# Designing a minibinder against a 23S rRNA methyltransferase

The target is the 23S rRNA (pseudouridine1915-N3)-methyltransferase from Eubacteriales, or possibly one domain of it. The site spans several helices and adjoining loops, and presents a mixture of aromatic, aliphatic and charged side chains.

Target sequence: MKYEIYIFEEVKTASFYKKAIAEYEKRLSRYCKIACRFVKKEREWEKLLAEAADAGNVCLVQPGPDSVTSESFSQTIGQWEMSGQGKKQFFIPAAHFAGMEGGSTPKYHKDDTDDIDDTEDSGDKDKTENTEILNLSDFTMNTAMTAMILYEQIYRGYRILNHHPYHK

Starting minibinder, 85 residues: HDDDDDDDDEDFDEAIKKFLKALKKFKKAAKKGGGDPEEFEEMERELRKALFRILKILDKGPASEDQAERLVLVYLKASFAIDEH

Predicted complex (target, then binder):
């Protein structure tokens, strides 16, 4: 898996956040490729998000009522690894920015019209269907803190997957 | 309704204290109790709830950079303790 994490930088990010992120990047290097980019300009943010949506790789990180557990997120990571998609692009927007564009759920699913060609094009062909939403909390956090927690949860997810390789 | 007196500086320092006690309990149980993954997952979830309570306190008020740094350090400590198991 390759993970790209785009962080909207509302204010200058304090160095202790970046140091924590770097620690997890080092620990994750055995499991995946991961890097982040702080984005200050809204126009650049929107271009990056649109390109990732066209590629079908978007995972939008925003507050929500159904925060993942480390176990449930490890299962999601396992599904990404098995899907062969190879890449996820996480977007951590400012709170006021988390609205309609990249935050919308996929508008169209192939739904269960049954008679449809058994969906060899299924799943990831429709760019909007591949936009996922990840809730790390039910409250707002600054984007640097959210990024650090995302790194930690990705790391915990790989540790769960590799520590318990279906032994039980 | 929120009672600001309950959520002020005492809440942050006290929440850090409570979290560090929970972390110590977690580390002790992880070394001994080792058999039941469901119990461990529950303890990890409780530890994460306590951690996220501190995060919520920082979001409510004018958190200092020192408080944010303390929380990041405590978060890393918890994360590495969880990773040992």
């Amino acid at each position: 898996m390759k993970y790209e994490i785009y962080i909207f930088e509302e204010v200058k990010t304090a160095s202790f956040y970046k140091k924590a992120i770097a620690e997890y990047e080092k620990r994750l290097s055995r499991y995946c490729k991961i890097a982040c980019r702080f984005v200050k300009k809204e126009r650049e943010w929107e271009k990056l998000l649109a390109e990732a949506a066209d590629a079908g790789n978007v995972c939008l990180v925003q507050p929500g009522p159904d925060s993942v557990t480390s176990e449930s997120f490890s299962q999601t990571i396992g599904q990404w690894e098995m899907s062969g998609q190879g890449k996820k692009q996480f977007f951590i927007p400012a709170a006021h920015f988390a609205g309609m564009e990249g935050g919308s759920t996929p508008k169209y699913h192939k739904d269960d019209t049954d008679d449809i060609d058994d969906t060899e094009d299924s799943g990831d062909k429709d760019k909007t269907e591949n936009t996922e939403i990840l809730n790390l909390s039910d409250f707002t956090m600054n984007t640097a803190m959210t990024a650090m927690i995302l790194y930690e949860q990705i790391y915990r997810g790989y540790r769960i997957l590799n520590h318990h390789p279906y032994h039980k | 309704h929120d009672d600001d007196d309950d959520d002020d500086d005492e809440d942050f320092d006290e929440a850090i204290k409570k979290f560090l006690k929970a972390l110590k309990k977690f580390k002790k149980a992880a070394k001994k109790g080792g058999g039941d993954p469901e119990e461990f997952e529950e303890m990890e979830r409780e530890l994460r709830k306590a951690l996220f309570r501190i995060l919520k306190i920082l979001d409510k008020g004018p958190a200092s950079e020192d408080q944010a740094e303390r929380l990041v350090l405590v978060y890393l400590k918890a994360s590495f303790a969880i990773d040992e198991h």

All structures and outcomes here are computed predictions, and none has been tested by experiment. Each step applies one or more edits to the baseline, the best design so far, and is compared with it. Edits are always to the binder, and target residues are marked as such.

## 1. Y75F

What happens when Y75, on binder helix 3, loses its hydroxyl?

Computed binding goes down sharply, and the starting design remains the baseline. Y75 lies against target M148, I149 and E152 and hydrogen bonds to that glutamate. Phenylalanine keeps the ring but cannot make the bond. This suggests that the hydroxyl matters, although the variant has no reliable bound structure to inspect.

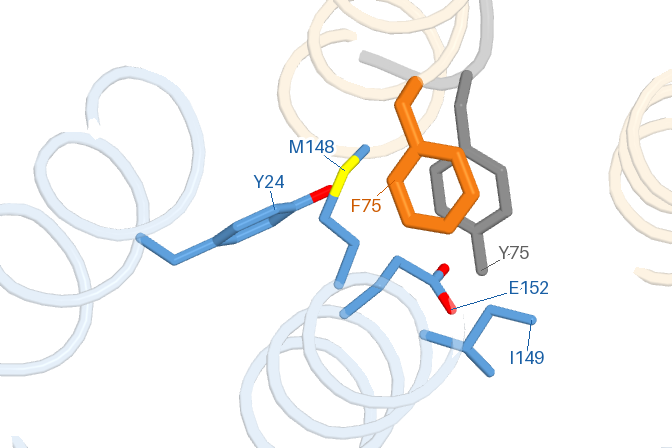
Y75F beside target Y24, M148, I149 and E152, with the old side chain gray, the new one orange and target residues blue. The close-ups each come from a single predicted structure, whose polar contacts are dashed; a bond that most other predictions lack is treated as absent in the text.

## 2. F40L + E44R + F52W + E65D

How do three edits on helix 2 and one on helix 3 fare together?

The variant scores below the baseline and is dropped. E44R trades a salt bridge to target R156 and a hydrogen bond to target S70 for a probably repulsive pairing of arginines. W52 keeps target F139 and exchanges S137 for L136 and I149. The shorter D65 only grazes target F16, and position 40 has no lasting contact in either design. No single edit can be blamed.

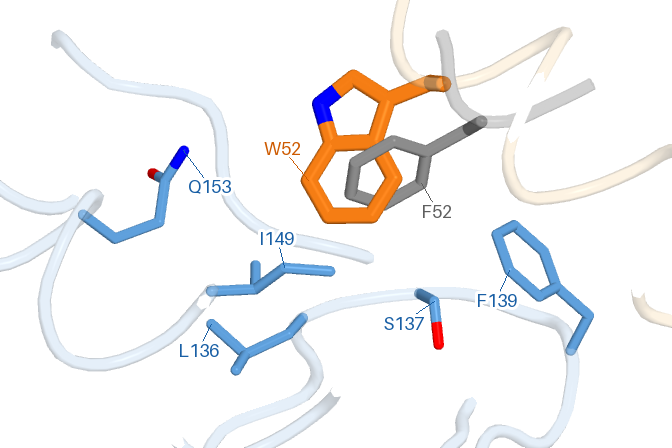
F52W among target L136, S137, F139, I149 and Q153.

## 3. R48E

What does reversing the charge at position 48, on helix 2, do?

It is expected to reduce affinity, so R48 stays. E48 hydrogen bonds to target S70, but the arginine's salt bridge to target E152 is gone, as is binder Y75's hydrogen bond to the same residue. Depriving that carboxylate of its partners is a plausible cost.

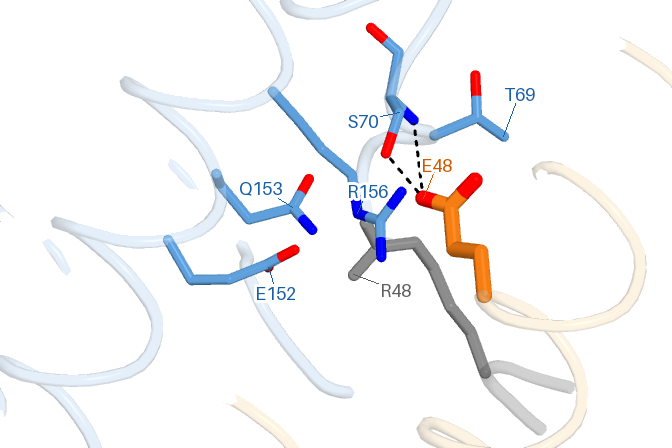
R48E near target S70, E152 and R156.

## 4. K56Q + L71V + L76V + D83S

What comes of removing two charges and shortening two leucines?

The design is predicted to bind far more tightly, and all four edits enter the baseline. On helix 2, Q56 stays against target F139 without the lysine's salt bridge to target D138. On helix 3, V71 scarcely reaches target M145, and V76 keeps target Y24 but leaves A20.

S83 replaces a salt bridge to target R159 with a backbone hydrogen bond and gives up its bond to target Y155. Binder E84 now hydrogen bonds to that tyrosine and pairs with target R27, while binder D59 bonds to target T140. The rearranged polar network may explain the gain, but no edit is isolated.

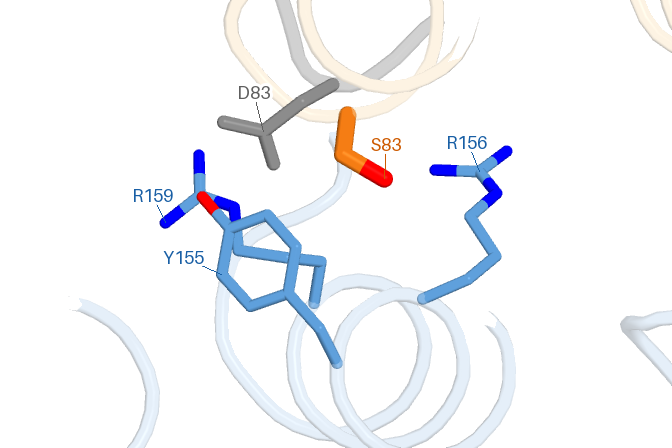
D83S beside target Y155, R156 and R159.

## 5. E41D + E69N + V72P + F80M

Where does this set, mostly on helix 3, leave the design?

It scores far below the baseline, cannot be placed confidently on the target, and is discarded. In the baseline, V72 nestles among target F16, Y17, M145 and M148, E69 meets target F16, F80 meets target Y24 and R27, and E41 lies near target E71. Proline lacks the backbone NH that a helix uses, making V72P a reasonable but unproven suspect.

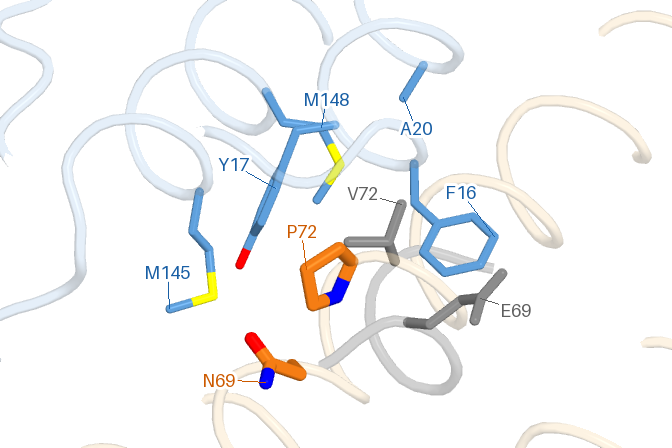
V72P + E69N near target F16, Y17, M145 and M148.

## 6. Q56K

Does returning to lysine at position 56 matter?

Computed binding is about the same, and Q56 stays. Both side chains rest on target F139, probably through their methylene groups, so the charge seems unimportant. Binder D59 loses its hydrogen bond to target T140 at no evident cost.

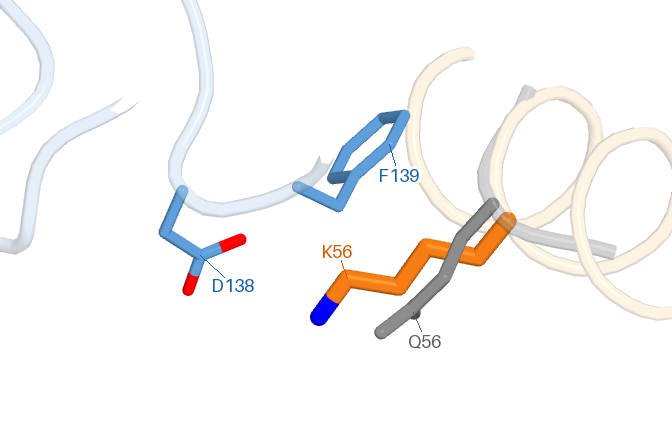
Q56K beside target D138 and F139.

## 7. K60A

What follows from trimming this helix 2 lysine to alanine?

The edit is expected to reduce affinity greatly and is not kept. Neither residue holds a steady contact with the target, yet the binder shifts: R48 loses target S70, F52 leaves target S137, and E44 approaches the like charge of target E152. Direct contacts do not explain why K60 matters.

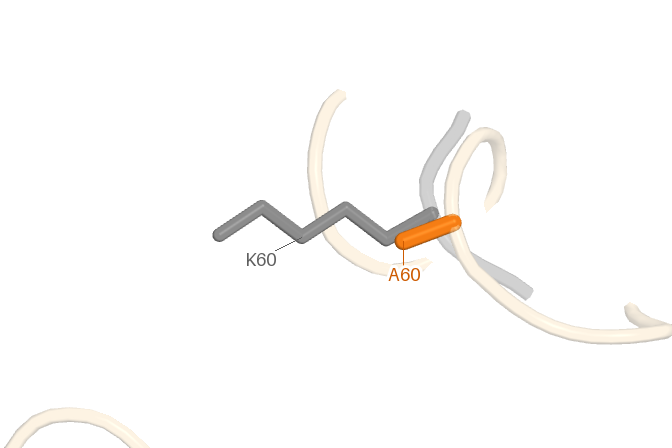
K60A, with the old binder laid onto the new pose and no target residue close enough to draw.

## 8. D59A

How does alanine fare in place of the neighbouring aspartate?

Computed binding goes up, and D59A joins the baseline. The hydrogen bond to target T140 gives way to packing against target F139, and binder L55 gains contact with target I149. A methyl group probably suits this aromatic surface better than a carboxylate, which is costly to take out of water.

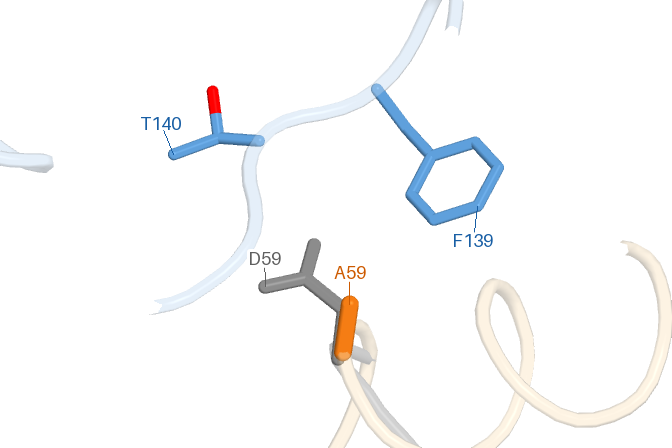
D59A beside target F139 and T140.

## 9. Q56A + A59Q + E65L + A68G

What is the effect of two edits on each of helices 2 and 3?

The variant is predicted to bind much more weakly and is set aside. Positions 56 and 59 both leave target F139, with Q59 meeting target M141 instead, while L65 and G68 hardly reach target F16. Binder L55 also loses target M141, and V72 loses target M145. Thinner cover on both phenylalanines may be responsible, and glycine could loosen the helix.

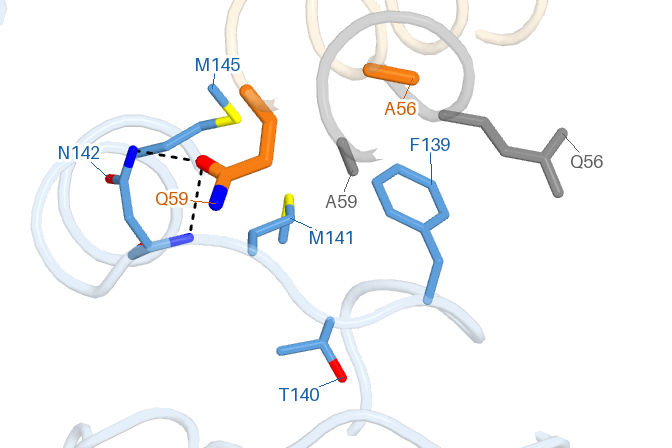
A59Q + Q56A near target F139, T140, M141 and M145.

## 10. E84D

What if the acidic side chain in the binder's C-terminal loop is shortened?

The design scores about level with the baseline, which retains E84. Aspartate preserves both the salt bridge to target R27 and the hydrogen bond to target Y155. The loop can presumably adjust to either length.

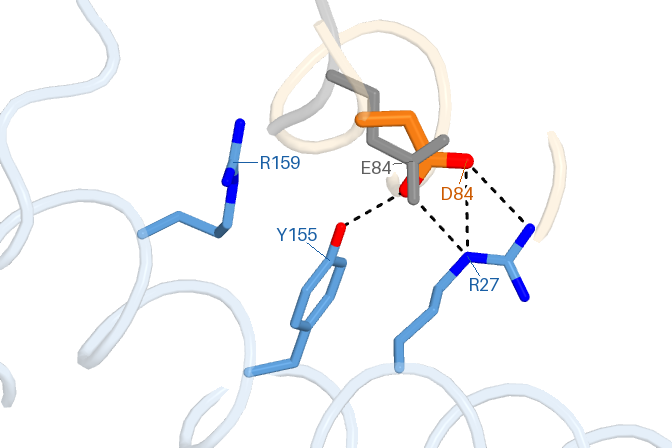
E84D beside target R27, Y155 and R159.

## 11. E44M + R48E + L55V + E65D

How does the design respond to this set, centred on helix 2?

Computed binding goes down steeply, and none of the edits is kept. M44 loses the salt bridge to target R156. E48 takes over that pairing but abandons target E152. The smaller V55 misses target M141, and D65 only brushes target F16. The new salt bridge apparently cannot offset the combined losses.

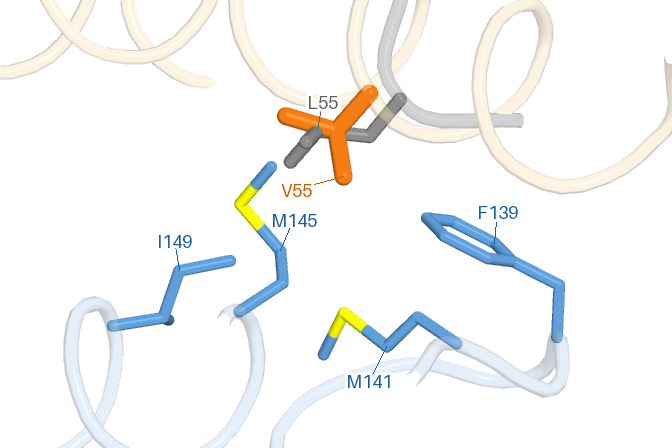
L55V among target F139, M141, M145 and I149.

## 12. E44K

What does a charge reversal at position 44 do by itself?

The variant is predicted to bind more weakly, so E44 remains. Its salt bridge to target R156 becomes an encounter between positive charges. Binder I82 also loses that arginine, and E84 loses target Y155. Repulsion is a likely cause, consistent with the set containing E44R in step 2.

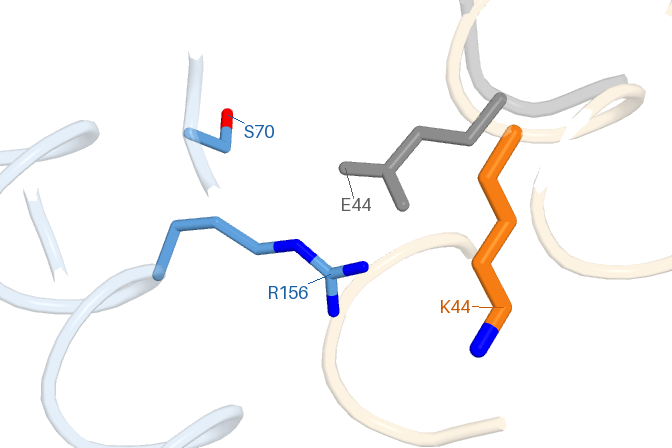
E44K near target S70 and R156.

## 13. V72Y

How does a large aromatic residue fare at position 72, on helix 3?

It scores far below the baseline, and valine stays. Tyrosine keeps target F16 but lies against target K19 and A20, leaving Y17, M145 and M148. Binder A59 also loses target F139. The ring seems too large for the hydrophobic hollow that valine fills.

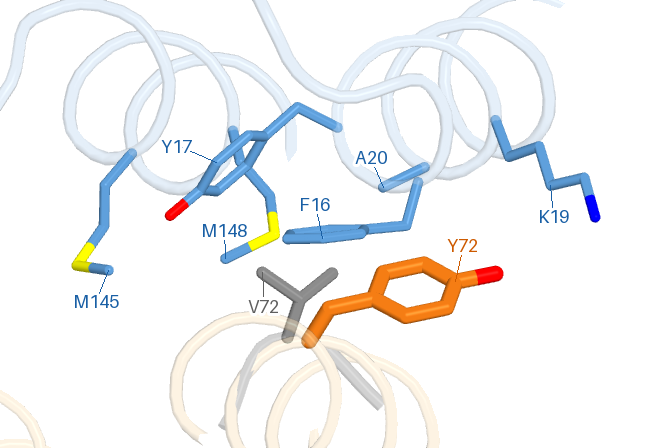
V72Y among target F16, Y17, K19, A20, M145 and M148.

## 14. R48Y

What happens with tyrosine at position 48?

Expected affinity is essentially unchanged, and the baseline keeps R48. Tyrosine gives up the hydrogen bond to target S70 and the salt bridge to target E152, but lies against that glutamate and hydrogen bonds to it. Together with step 3, this suggests that donating a hydrogen bond here matters more than carrying a positive charge.

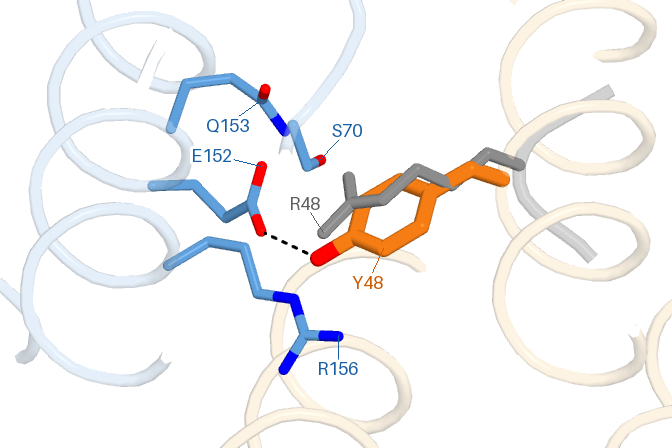
R48Y near target S70, E152, Q153 and R156.

## 15. E41R + L55N + E69S + E84L

What results from replacing three glutamates and a leucine?

The set is expected to reduce affinity severely and is rejected. No dependable complex emerges, so only the old contacts offer clues. L55 sits among target F139, M141, M145 and I149, an unlikely home for polar asparagine. Leucine cannot reproduce E84's bonds to target R27 and Y155. The edits near target E71 and F16, at binder positions 41 and 69, may also contribute.

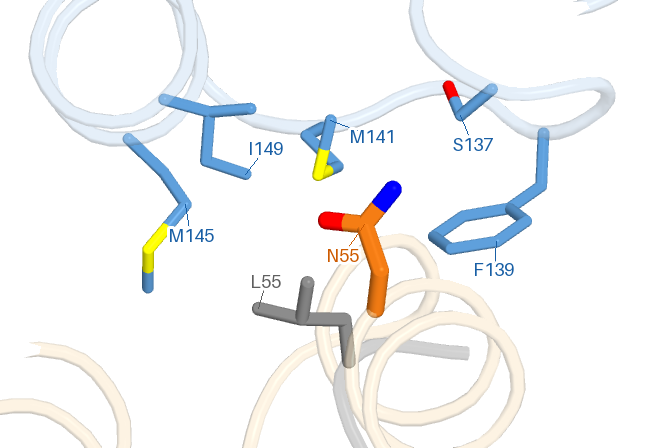
L55N laid onto the earlier design's pose, near target F139, M141, M145 and I149.

## 16. L58F + A68P + E69F + F80I

How do these four nonpolar replacements fare?

The variant is predicted to bind far more weakly, with no trustworthy placement, and the baseline stands. Before the edits, A68 and E69 lie against target F16, F80 meets target Y24 and R27, and L58 skims target M145. Proline may distort helix 3, as suspected in step 5, but its effect cannot be separated from the others.

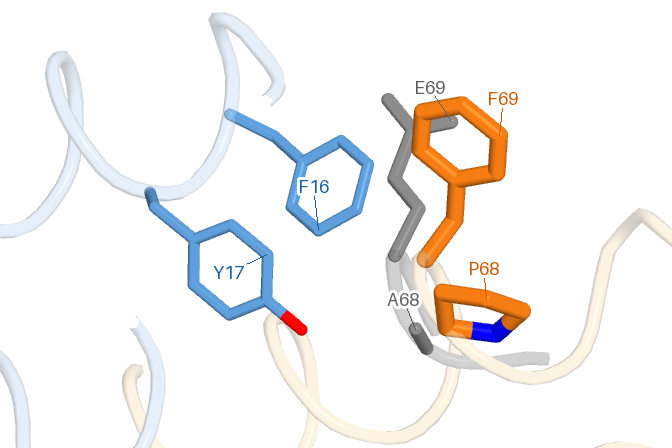
A68P + E69F laid onto the earlier design's pose, beside target F16 and Y17.

## What this target wants from a binder

The best design is the baseline from step 8, carrying K56Q + D59A + L71V + L76V + D83S. It is predicted to bind far more tightly than the start, with a confidently modelled interface.

Final sequence: HDDDDDDDDEDFDEAIKKFLKALKKFKKAAKKGGGDPEEFEEMERELRKALFRILQILAKGPASEDQAERVVLVYVKASFAISEH

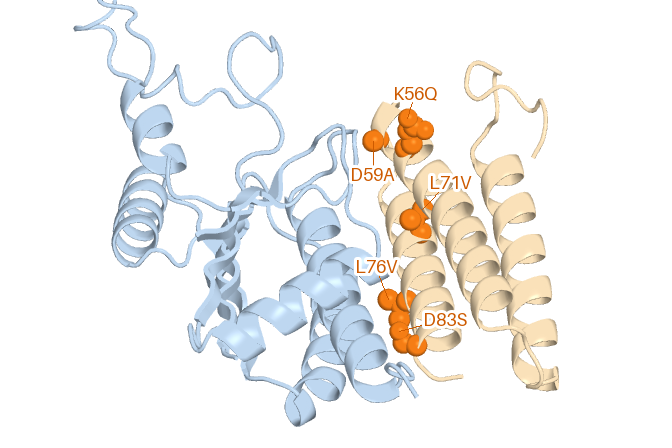
The final complex, with the target pale blue, the binder pale orange and side chains that differ from the start as orange spheres.

The predictions favor a hydrophobic centre carried by two helices: leucine at binder position 55 against target F139, M141, M145 and I149, and a compact valine at 72 among target F16, Y17, M145 and M148. Alanine at 59 is preferred to aspartate beside target F139. Binder F52, A68 and F80 extend the packing, though none is tested alone.

Around that centre, they favor matched polar partners. Target E152 is best served by tyrosine at 75 and a hydrogen bond donor, arginine or tyrosine, at 48. Target R156 suits glutamate at 44, and target R27 and Y155 accept either acidic residue at 84. Position 56 takes glutamine or lysine.

The predictions disfavor a positive charge at 44, a negative charge at 48, a bulky ring at 72, and removal of the Y75 hydroxyl. They also favor keeping K60, despite its lack of a steady target contact. Proline in helix 3 and a polar residue at 55 look worth avoiding, although that evidence comes only from combined edits.